The target is an ABM domain-containing protein from the Terrabacteria group.

Target sequence: MSVVKINAIHVPEGKGPELEQASRPVPTRWTPGFEGFQLLRPVKGDDRYFVVTTWATEEDYRNWRDGKAGEHHGGDRRPVATGADLLEFETVEF

Starting antibody Fv, with heavy (HC) and light (LC) chains each numbered sequentially: VH: EVQLVESGGGLVQPGGSLRLSCVASGLTIGPYAMSWVRQAPGKGLEWVSAISGYEDYTYYSDSVKGRFTISRDSSMNTLYLQMDSLRVEDTAVYFCARNNAQGLFIFLLLAFGLAYWGQGTLVTVSS VL: QSVVTQPPSVSAAPGQKVTISCSGGSFNIGGFSVSWYQQLPGTAPKLLIYDNNIRRSGIPDRFSGSKSGTSATLDITGLQTGDEADYYCGTADIFEGRGVFGGGTKLTVL

Predicted structure:
Amino acid sequence: MSVVKINAIHVPEGKGPELEQASRPVPTRWTPGFEGFQLLRPVKGDDRYFVVTTWATEEDYRNWRDGKAGEHHGGDRRPVATGADLLEFETVEF
Amino acid sequence: EVQLVESGGGLVQPGGSLRLSCVASGLTIGPYAMSWVRQAPGKGLEWVSAISGYEDYTYYSDSVKGRFTISRDSSMNTLYLQMDSLRVEDTAVYFCARNNAQGLFIFLLLAFGLAYWGQGTLVTVSS
Amino acid sequence: QSVVTQPPSVSAAPGQKVTISCSGGSFNIGGFSVSWYQQLPGTAPKLLIYDNNIRRSGIPDRFSGSKSGTSATLDITGLQTGDEADYYCGTADIFEGRGVFGGGTKLTVL
């Protein structure tokens, strides 16, 4: 079961191309648990860009967030409240 | 035991050059974004430059773009700032700092946080 | 001036609470993580809070951060004389491709 983190960004009219150019990632296989990146341009229904990252586990995301990716981490970490513009999901597999 | 140590500051005339070094010990810099942050006497913090983990994408504030060059040598665990065409307004303490986040440009923006700082090196630009 | 603003100073007595604000826009605070730094006189800055509200290991729980919209706050409770310092918020700015800091807030403990 993968976890999905979405950062929703308001972009002023006409500035979308600058965000898109600045967001061109090089895929990194050095980040443990990282599964993918998407930048979603708004079309209809919402006017925000979505920066979407997918991680194998919540712990993999948190290790990256905390500057610990690629290190051995034991222990129990509770979910913490996140900022208003981070959306968090789990994938559903059938 | 974890340290970032800057060196290479000093007194220089306007138009001159200096190269700052930041040697890391007890932590690895290669996978992490690294930054130079400066503080003019009696002023606040100003972000100057950053270099991404891995691909070495470089970023500069408008005030130094074209004059300063950030680089690193991951095998020596050392970050550099080449400062050319120095101006009086470049006078500041220059800090080396390591970001929490690893990897590419977008991850730096999403996880910005300078967890490790050196003690700074003073650059004085004066005639 | 910085595109991210802070009050220039705040003050309170020992034991009291202060709130330091950090205001920006959609290109910085509105879409990206906020961090908070303490700078004691004559020293390098020290990271207190990252990812809006996560305390760095070793930081007491009387320091807390939060973010709403394009604004962030640092709350400090149980003020001690050793908390007297300059405090900075920091974040990314997408169009600069870099970090930006607020102008800083001087905390005086009276």

Every structure and outcome here comes from computational prediction, and none has been measured.

Q: How does HC p.Ile106Phe/p.Phe112Gln with LC p.Asn28Asp compare with the starting design?

A: It ranks worse, so the start remains the running best. HC Ile106 originally rests against target Phe37, while HC Phe112 and LC Asn28 have no stable target partner. The mutant cannot be placed reliably, and no single edit can be blamed.

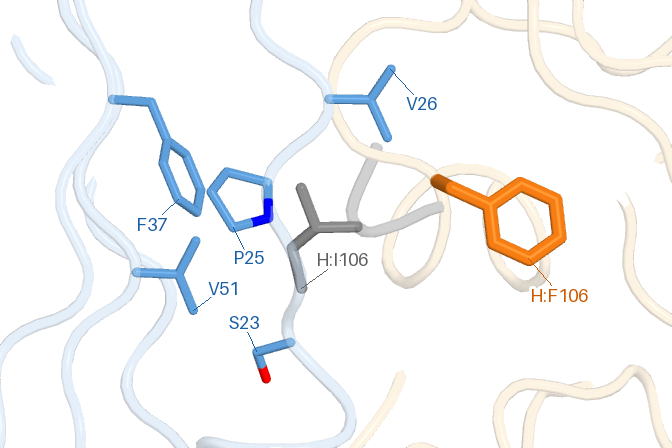
HC p.Ile106Phe near target Val26, Phe37 and Val51, with the old side chain gray, the new one orange and target residues blue. Dashes in these pictures mark polar contacts in a single prediction; the text follows the consensus of the predictions, so the two can differ.

Q: What does HC p.Leu110Phe do?

A: It is predicted to impair binding and is dropped. Leu110, in the HC CDR3 loop, lies against Asn7 on a target strand. With phenylalanine, no dependable pose emerges. A rigid ring may be too bulky here.

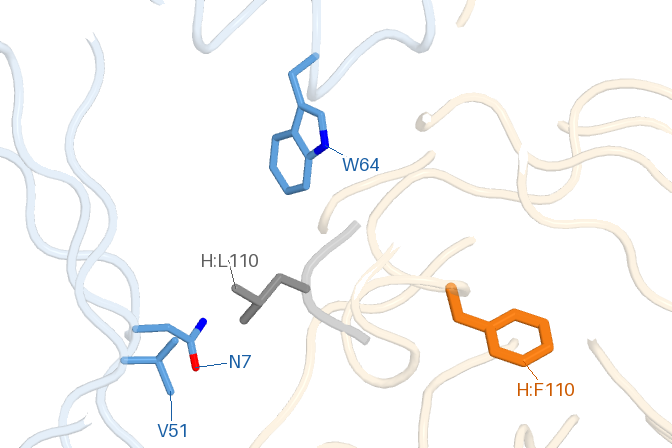
HC p.Leu110Phe, overlaid on the earlier pose, near target Asn7, Val51 and Trp64.

Q: How does HC p.Asn100Leu with LC p.Asn53Leu/p.Gly97Arg fare?

A: This mutant ranks better and becomes the running best. HC Leu100 keeps asparagine's contact with target Asp66 and adds Gly67. LC Leu53 firms up a faint contact with target Ala81, and LC Arg97 forms a salt bridge to target Glu18, where glycine had no steady partner. The pose shifts, with HC Tyr54 hydrogen bonding to the target Trp30 backbone and HC Ile106 reaching target Val51. Nonpolar contact and charge pairing could both help, but the credit cannot be divided.

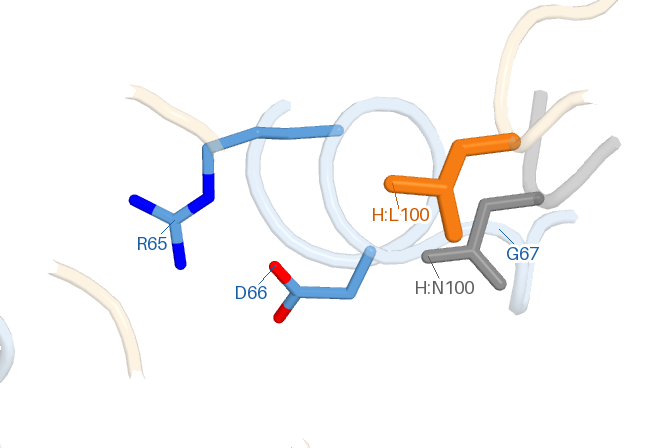
HC p.Asn100Leu beside target Arg65, Asp66 and Gly67.

Q: What follows from LC p.Asp51His?

A: It is predicted to be tolerated, ranking about level, and is not kept. Either side chain at this CDR2 position leans on target Arg65, suggesting that the negative charge is dispensable. Elsewhere, LC contacts gained with target Val11 and Leu19 may offset HC contacts lost at Trp30 and Phe37.

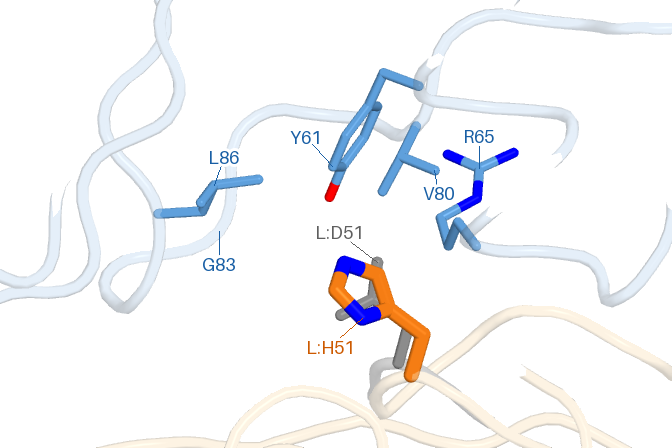
LC p.Asp51His near target Tyr61, Arg65 and Val80.

Q: Where does HC p.Leu100Glu/p.Ile106Pro with LC p.Ile29Pro rank?

A: It ranks far lower and is discarded. Beforehand, HC Leu100 meets target Asp66 and Gly67, HC Ile106 meets Phe37 and Val51, and LC Ile29 grazes Asp85. The mutant has no trustworthy pose. Glutamate might repel target Asp66, and the prolines might distort their loops, but these possibilities are not separated.

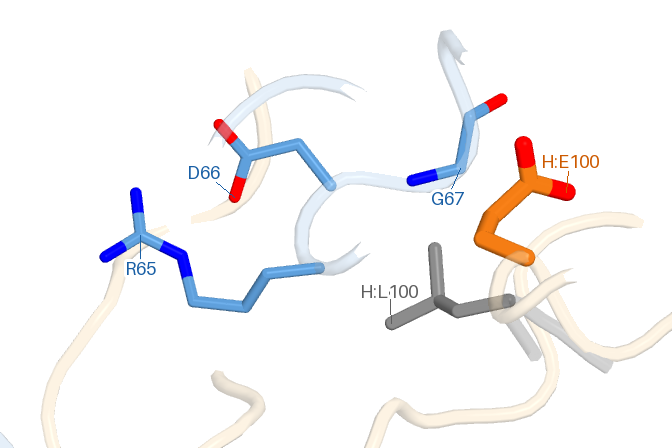
HC p.Leu100Glu, overlaid on the earlier pose, beside target Arg65, Asp66 and Gly67.

Q: What is the effect of HC p.Gln102Asn?

A: The ranking is essentially unchanged, and glutamine stays. This CDR3 residue hydrogen bonds through its backbone to target Trp64. The shorter asparagine keeps that bond and adds others to target Thr31 and Trp64, while HC Phe107 loses target Phe37. Extra hydrogen bonds need not bring a net gain.

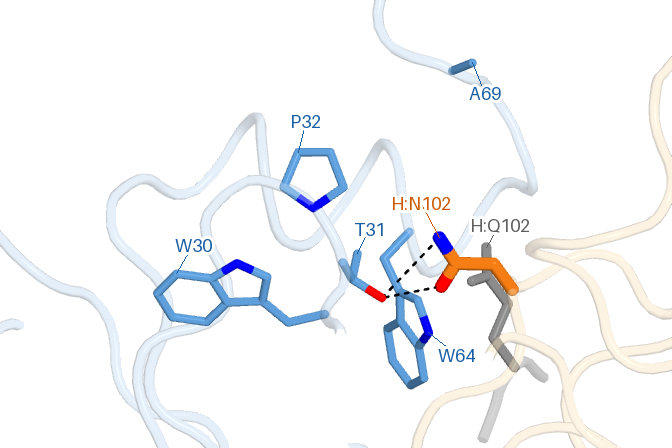
HC p.Gln102Asn near target Trp30, Thr31 and Trp64.

Q: What is the effect of HC p.Gln102Glu?

A: It is predicted to improve binding and joins the running best. Glutamate preserves the backbone bond to target Trp64 and settles against Trp30 and Thr31. Neighboring HC Ala101 also reaches Trp64, although HC Tyr32 lets go of target Gly67. Glutamate matches glutamine in length, so its charged, hydrogen bond accepting tip may suit this spot, though no salt bridge appears.

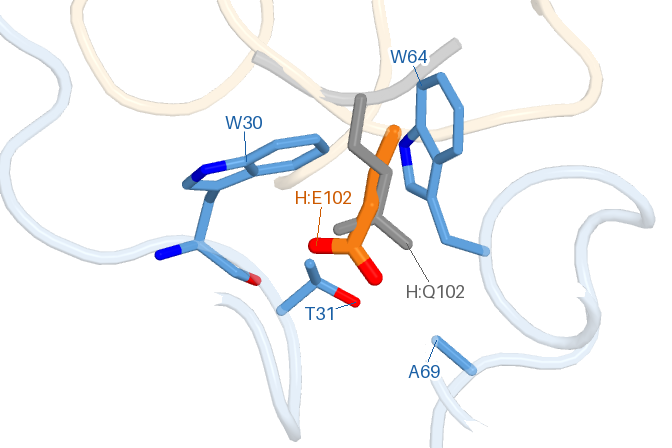
HC p.Gln102Glu near target Trp30, Thr31 and Trp64.

Q: How does HC p.Phe112Asn fare?

A: It ranks worse, so phenylalanine stays. Phe112 has no steady target contact, whereas asparagine hydrogen bonds to the backbone of target Arg65. However, HC Phe105 loses target Ala22, HC Leu110 loses Val51, and HC Tyr54 loses its bond to Trp30. The ring may support the CDR3 loop's shape from within.

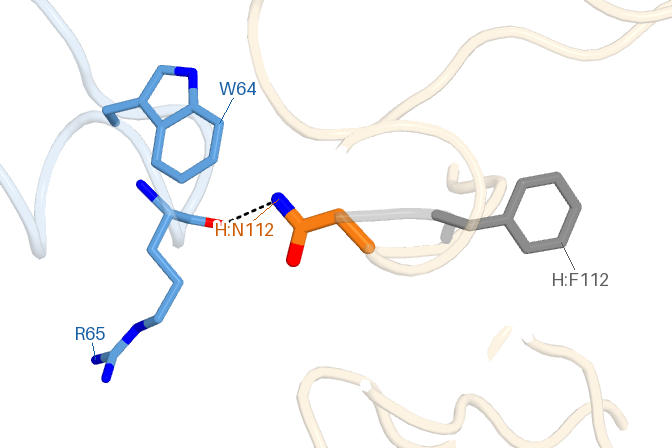
HC p.Phe112Asn near target Trp64 and Arg65.

Q: What does HC p.Leu100Tyr do?

A: It is predicted to be damaging and is left behind. Leucine covers target Asp66 and Gly67, while tyrosine covers Arg65 and Asp66. LC Asp51 gains a salt bridge to target Arg65, yet the mutant still loses ground. The smaller leucine may fit better beside Gly67.

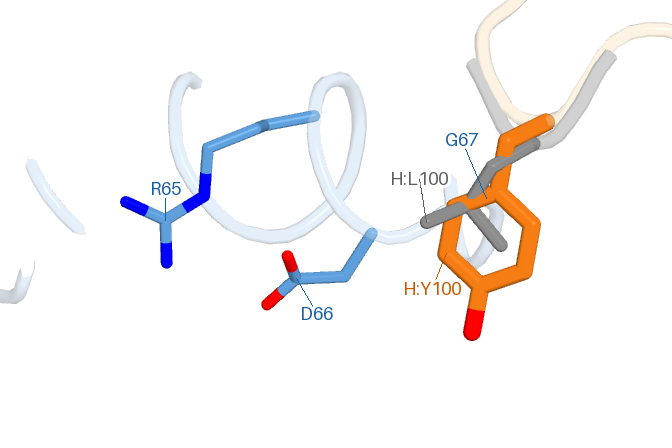
HC p.Leu100Tyr beside target Arg65, Asp66 and Gly67.

Q: How does HC p.Glu102Ala with LC p.Phe32Ile/p.Phe95Tyr compare?

A: It ranks far worse, and none of it is kept. HC Ala102 retains the backbone bond to target Trp64 but gives up Trp30 and Thr31. LC Ile32 lacks phenylalanine's contact with target Ile9, and LC Tyr95 holds target Lys15 but loses Pro12. Contact thins at every edited site, so the cost may be shared.

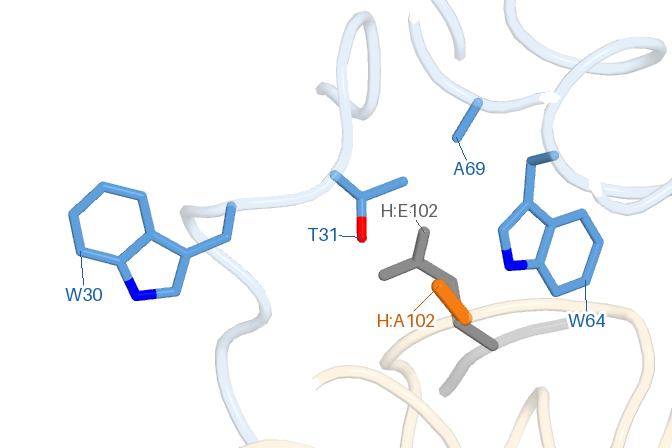
HC p.Glu102Ala near target Trp30, Thr31 and Trp64.

Q: What follows from HC p.Tyr54Glu?

A: The edit is predicted to be neutral and is not adopted. This CDR2 tyrosine lies against target Trp30 and hydrogen bonds to its backbone. Glutamate also bonds to Trp30 and touches target Thr28, as HC Leu104 now does. This loop apparently accepts either partner.

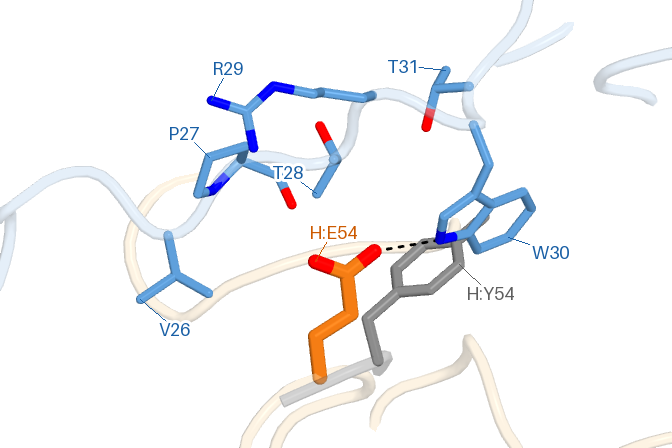
HC p.Tyr54Glu near target Thr28, Arg29 and Trp30.

Q: Where does HC p.Gly103Ser/p.Ile106Val with LC p.Gly31Ala rank?

A: It ranks about the same, leaving the running best in place. HC residue 103 trades a faint contact with target Trp30 for one with Val26. HC residue 106 leaves target Phe37 for Arg24, forming a backbone-to-backbone hydrogen bond, and LC Ala31 reaches target Ile9. In the shifted pose, HC Leu104 pairs backbones with target Val26, while HC Phe107 loses Phe34 and Thr53. Backbone pairing may compensate for the lost side chain contacts.

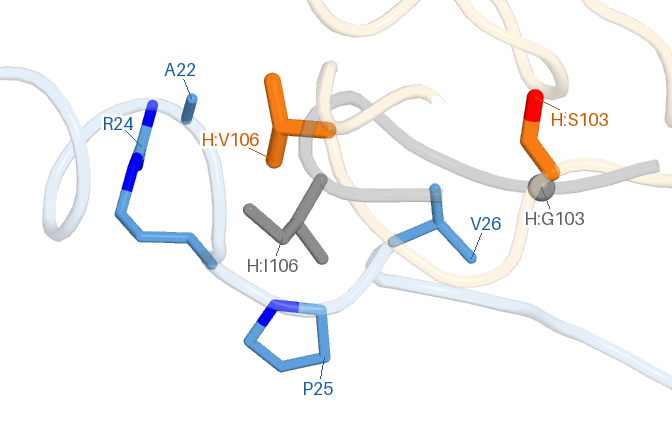
HC p.Gly103Ser/p.Ile106Val, with the old binder overlaid on the new pose, near target Arg24, Pro25 and Val26.

Q: How does LC p.Gly31Asn fare?

A: It ranks higher and is carried forward. Glycine at this CDR1 position only brushes target Ala8. Asparagine lies against target Ile9 and His10 and hydrogen bonds to the His10 backbone. LC Ile94 and Phe95 gain target Ala22 and Val11, respectively, although HC Tyr54 loses its Trp30 bond. A small amide seems well matched to the backbone available at the end of this target strand.

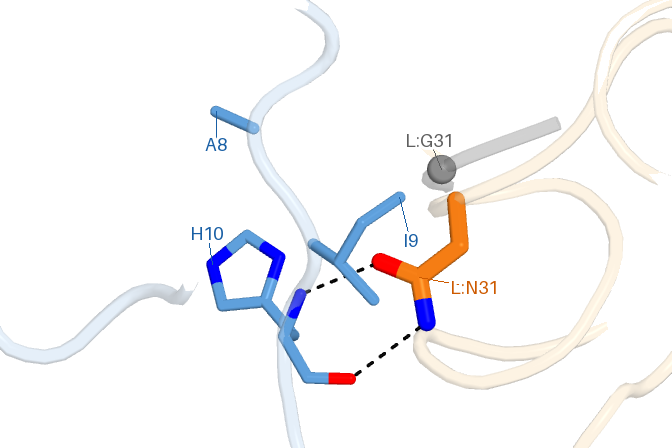
LC p.Gly31Asn beside target Ala8, Ile9 and His10.

Q: What does HC p.Glu102Tyr do?

A: It is predicted to impair binding, so glutamate remains. In the running best, Glu102 hydrogen bonds to target Thr31. Tyrosine replaces that bond with simple contact against Thr31 and Trp64, while keeping the backbone bond to Trp64. The pose moves, and LC Ile94 loses target Ala22. The ring may be too large for a site that accommodates slimmer polar residues.

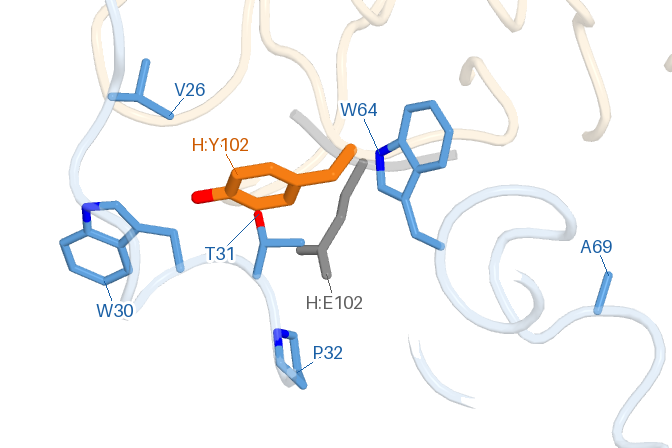
HC p.Glu102Tyr near target Trp30, Thr31 and Trp64.

Q: How does HC p.Tyr57Asp/p.Ala111Ile with LC p.Arg55Phe compare?

A: This mutant ranks lower and is set aside. HC Asp57 exchanges tyrosine's contact with target Pro25 for a salt bridge to Arg24. HC Ile111 touches target Trp64, as alanine does, and LC Phe55 skims target Gly74 and Gly75, where arginine had no stable partner. The pose shifts, but these contacts do not clearly explain the decline.

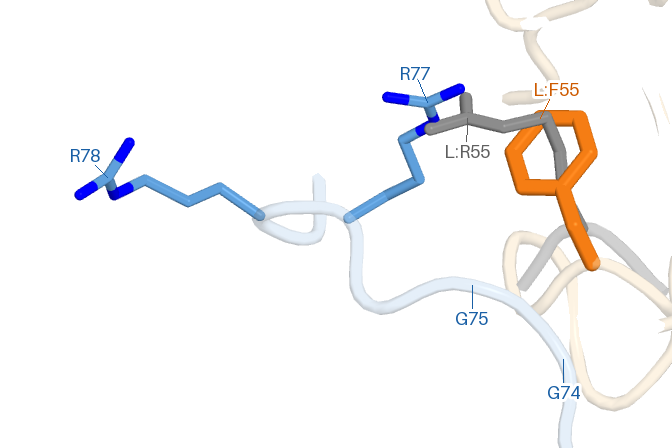
LC p.Arg55Phe near target Gly74, Gly75, Arg77 and Arg78.

Q: What is the effect of HC p.Leu110Asp?

A: It is predicted to be severely damaging and is dropped. Leucine sits against target Asn7 and Val51, whereas aspartate leaves both for Trp64. As the pose shifts, HC Ile106 loses target Phe37, and HC Phe107 loses Phe34 and Thr53, though other loop residues move in. Burying a charge on this largely nonpolar surface is probably costly. Since phenylalanine also ranks worse here, shape seems to matter alongside hydrophobicity.

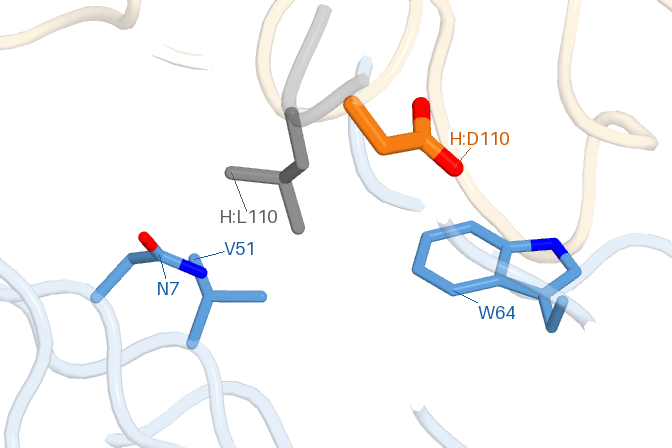
HC p.Leu110Asp near target Asn7, Val51 and Trp64.

Q: What follows from LC p.Phe27Ile?

A: It is predicted to be tolerated, with no real gain, and is not kept. The CDR1 phenylalanine spans target His10, Val11 and Pro12, while isoleucine touches only Pro12. HC Phe107 also loses target Thr53. The steady ranking suggests that the ring's wider reach adds little.

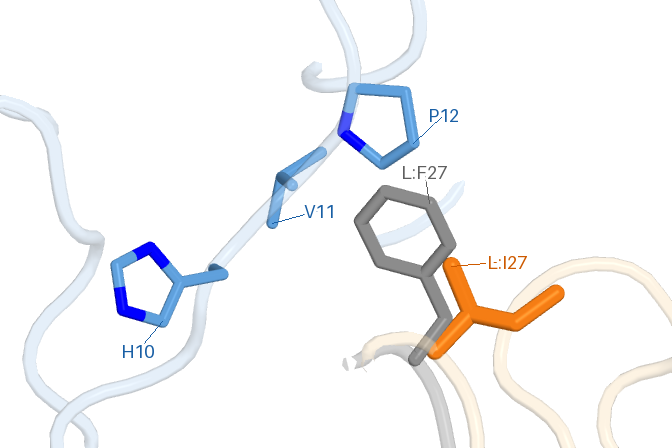
LC p.Phe27Ile beside target His10, Val11 and Pro12.

Q: Where does HC p.Leu100Pro with LC p.Asn31Gly/p.Ile54Thr rank?

A: It ranks far lower, and the running best stands. HC Pro100 only grazes target Asp66 and Gly67, where leucine sits firmly. LC Gly31 forfeits the hydrogen bond to target His10, and LC Thr54 loses isoleucine's contact with target Arg65. The pose shifts, and salt bridges gained to target Arg65 and Glu18 do not rescue it. Undoing the helpful LC Asn31 probably contributes, though the other edits may too.

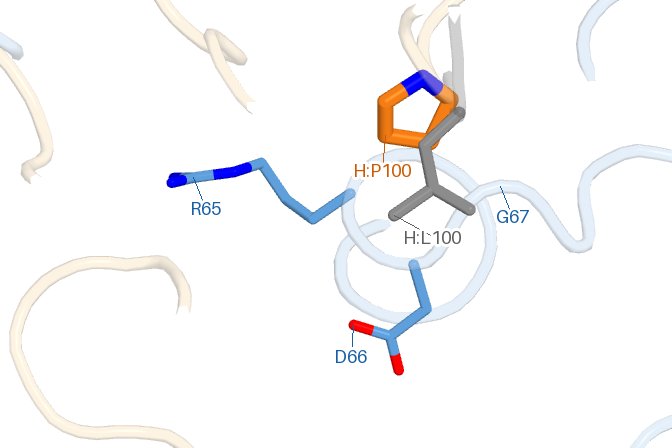
HC p.Leu100Pro beside target Arg65, Asp66 and Gly67.

The best design overall carries HC p.Asn100Leu/p.Gln102Glu and LC p.Gly31Asn/p.Asn53Leu/p.Gly97Arg. It ranks far better than the start, and its predicted interface is moderately confident. The early contacts of LC Leu53 and Arg97 are not evident in its final model, so their roles remain uncertain.

Final sequence: VH: EVQLVESGGGLVQPGGSLRLSCVASGLTIGPYAMSWVRQAPGKGLEWVSAISGYEDYTYYSDSVKGRFTISRDSSMNTLYLQMDSLRVEDTAVYFCARNLAEGLFIFLLLAFGLAYWGQGTLVTVSS VL: QSVVTQPPSVSAAPGQKVTISCSGGSFNIGNFSVSWYQQLPGTAPKLLIYDNLIRRSGIPDRFSGSKSGTSATLDITGLQTGDEADYYCGTADIFERRGVFGGGTKLTVL

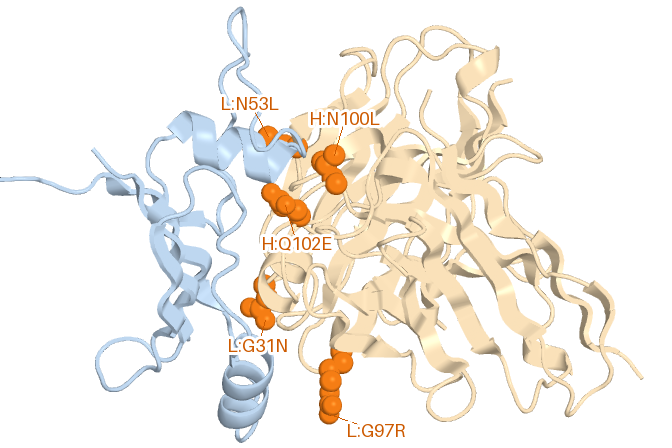
The whole final complex, with the target pale blue, the binder pale orange and side chains that differ from the start as orange spheres.

For this target, the predictions favor a hydrophobic HC CDR3 laid across the strands and adjoining Trp64. HC Ile106 covers target Phe37 and Val51, HC Phe107 meets Phe34, Thr53 and Trp64, and HC Leu110 meets Asn7 and Val51. Position 110 is the best tested of these, preferring leucine to both a ring and an acid. HC 100 likewise prefers leucine to tyrosine beside target Asp66 and Gly67, and HC Phe112 is worth keeping despite making no steady target contact.

Around this core, the predictions favor well-placed polar groups: glutamate at HC 102 by target Thr31, and asparagine at LC 31 by the target His10 backbone. LC Phe32, Ile94 and Phe95 supply nonpolar contact around target Ile9, Leu19 and Pro12, while HC 54, LC 27 and LC 51 each tolerate the substitution tried. The predictions argue against aromatic bulk at HC 100, 102 and 110, and tentatively against prolines in these loops, which appear only alongside other edits. They also caution against valuing a new hydrogen bond or salt bridge when it comes at the expense of the surrounding fit.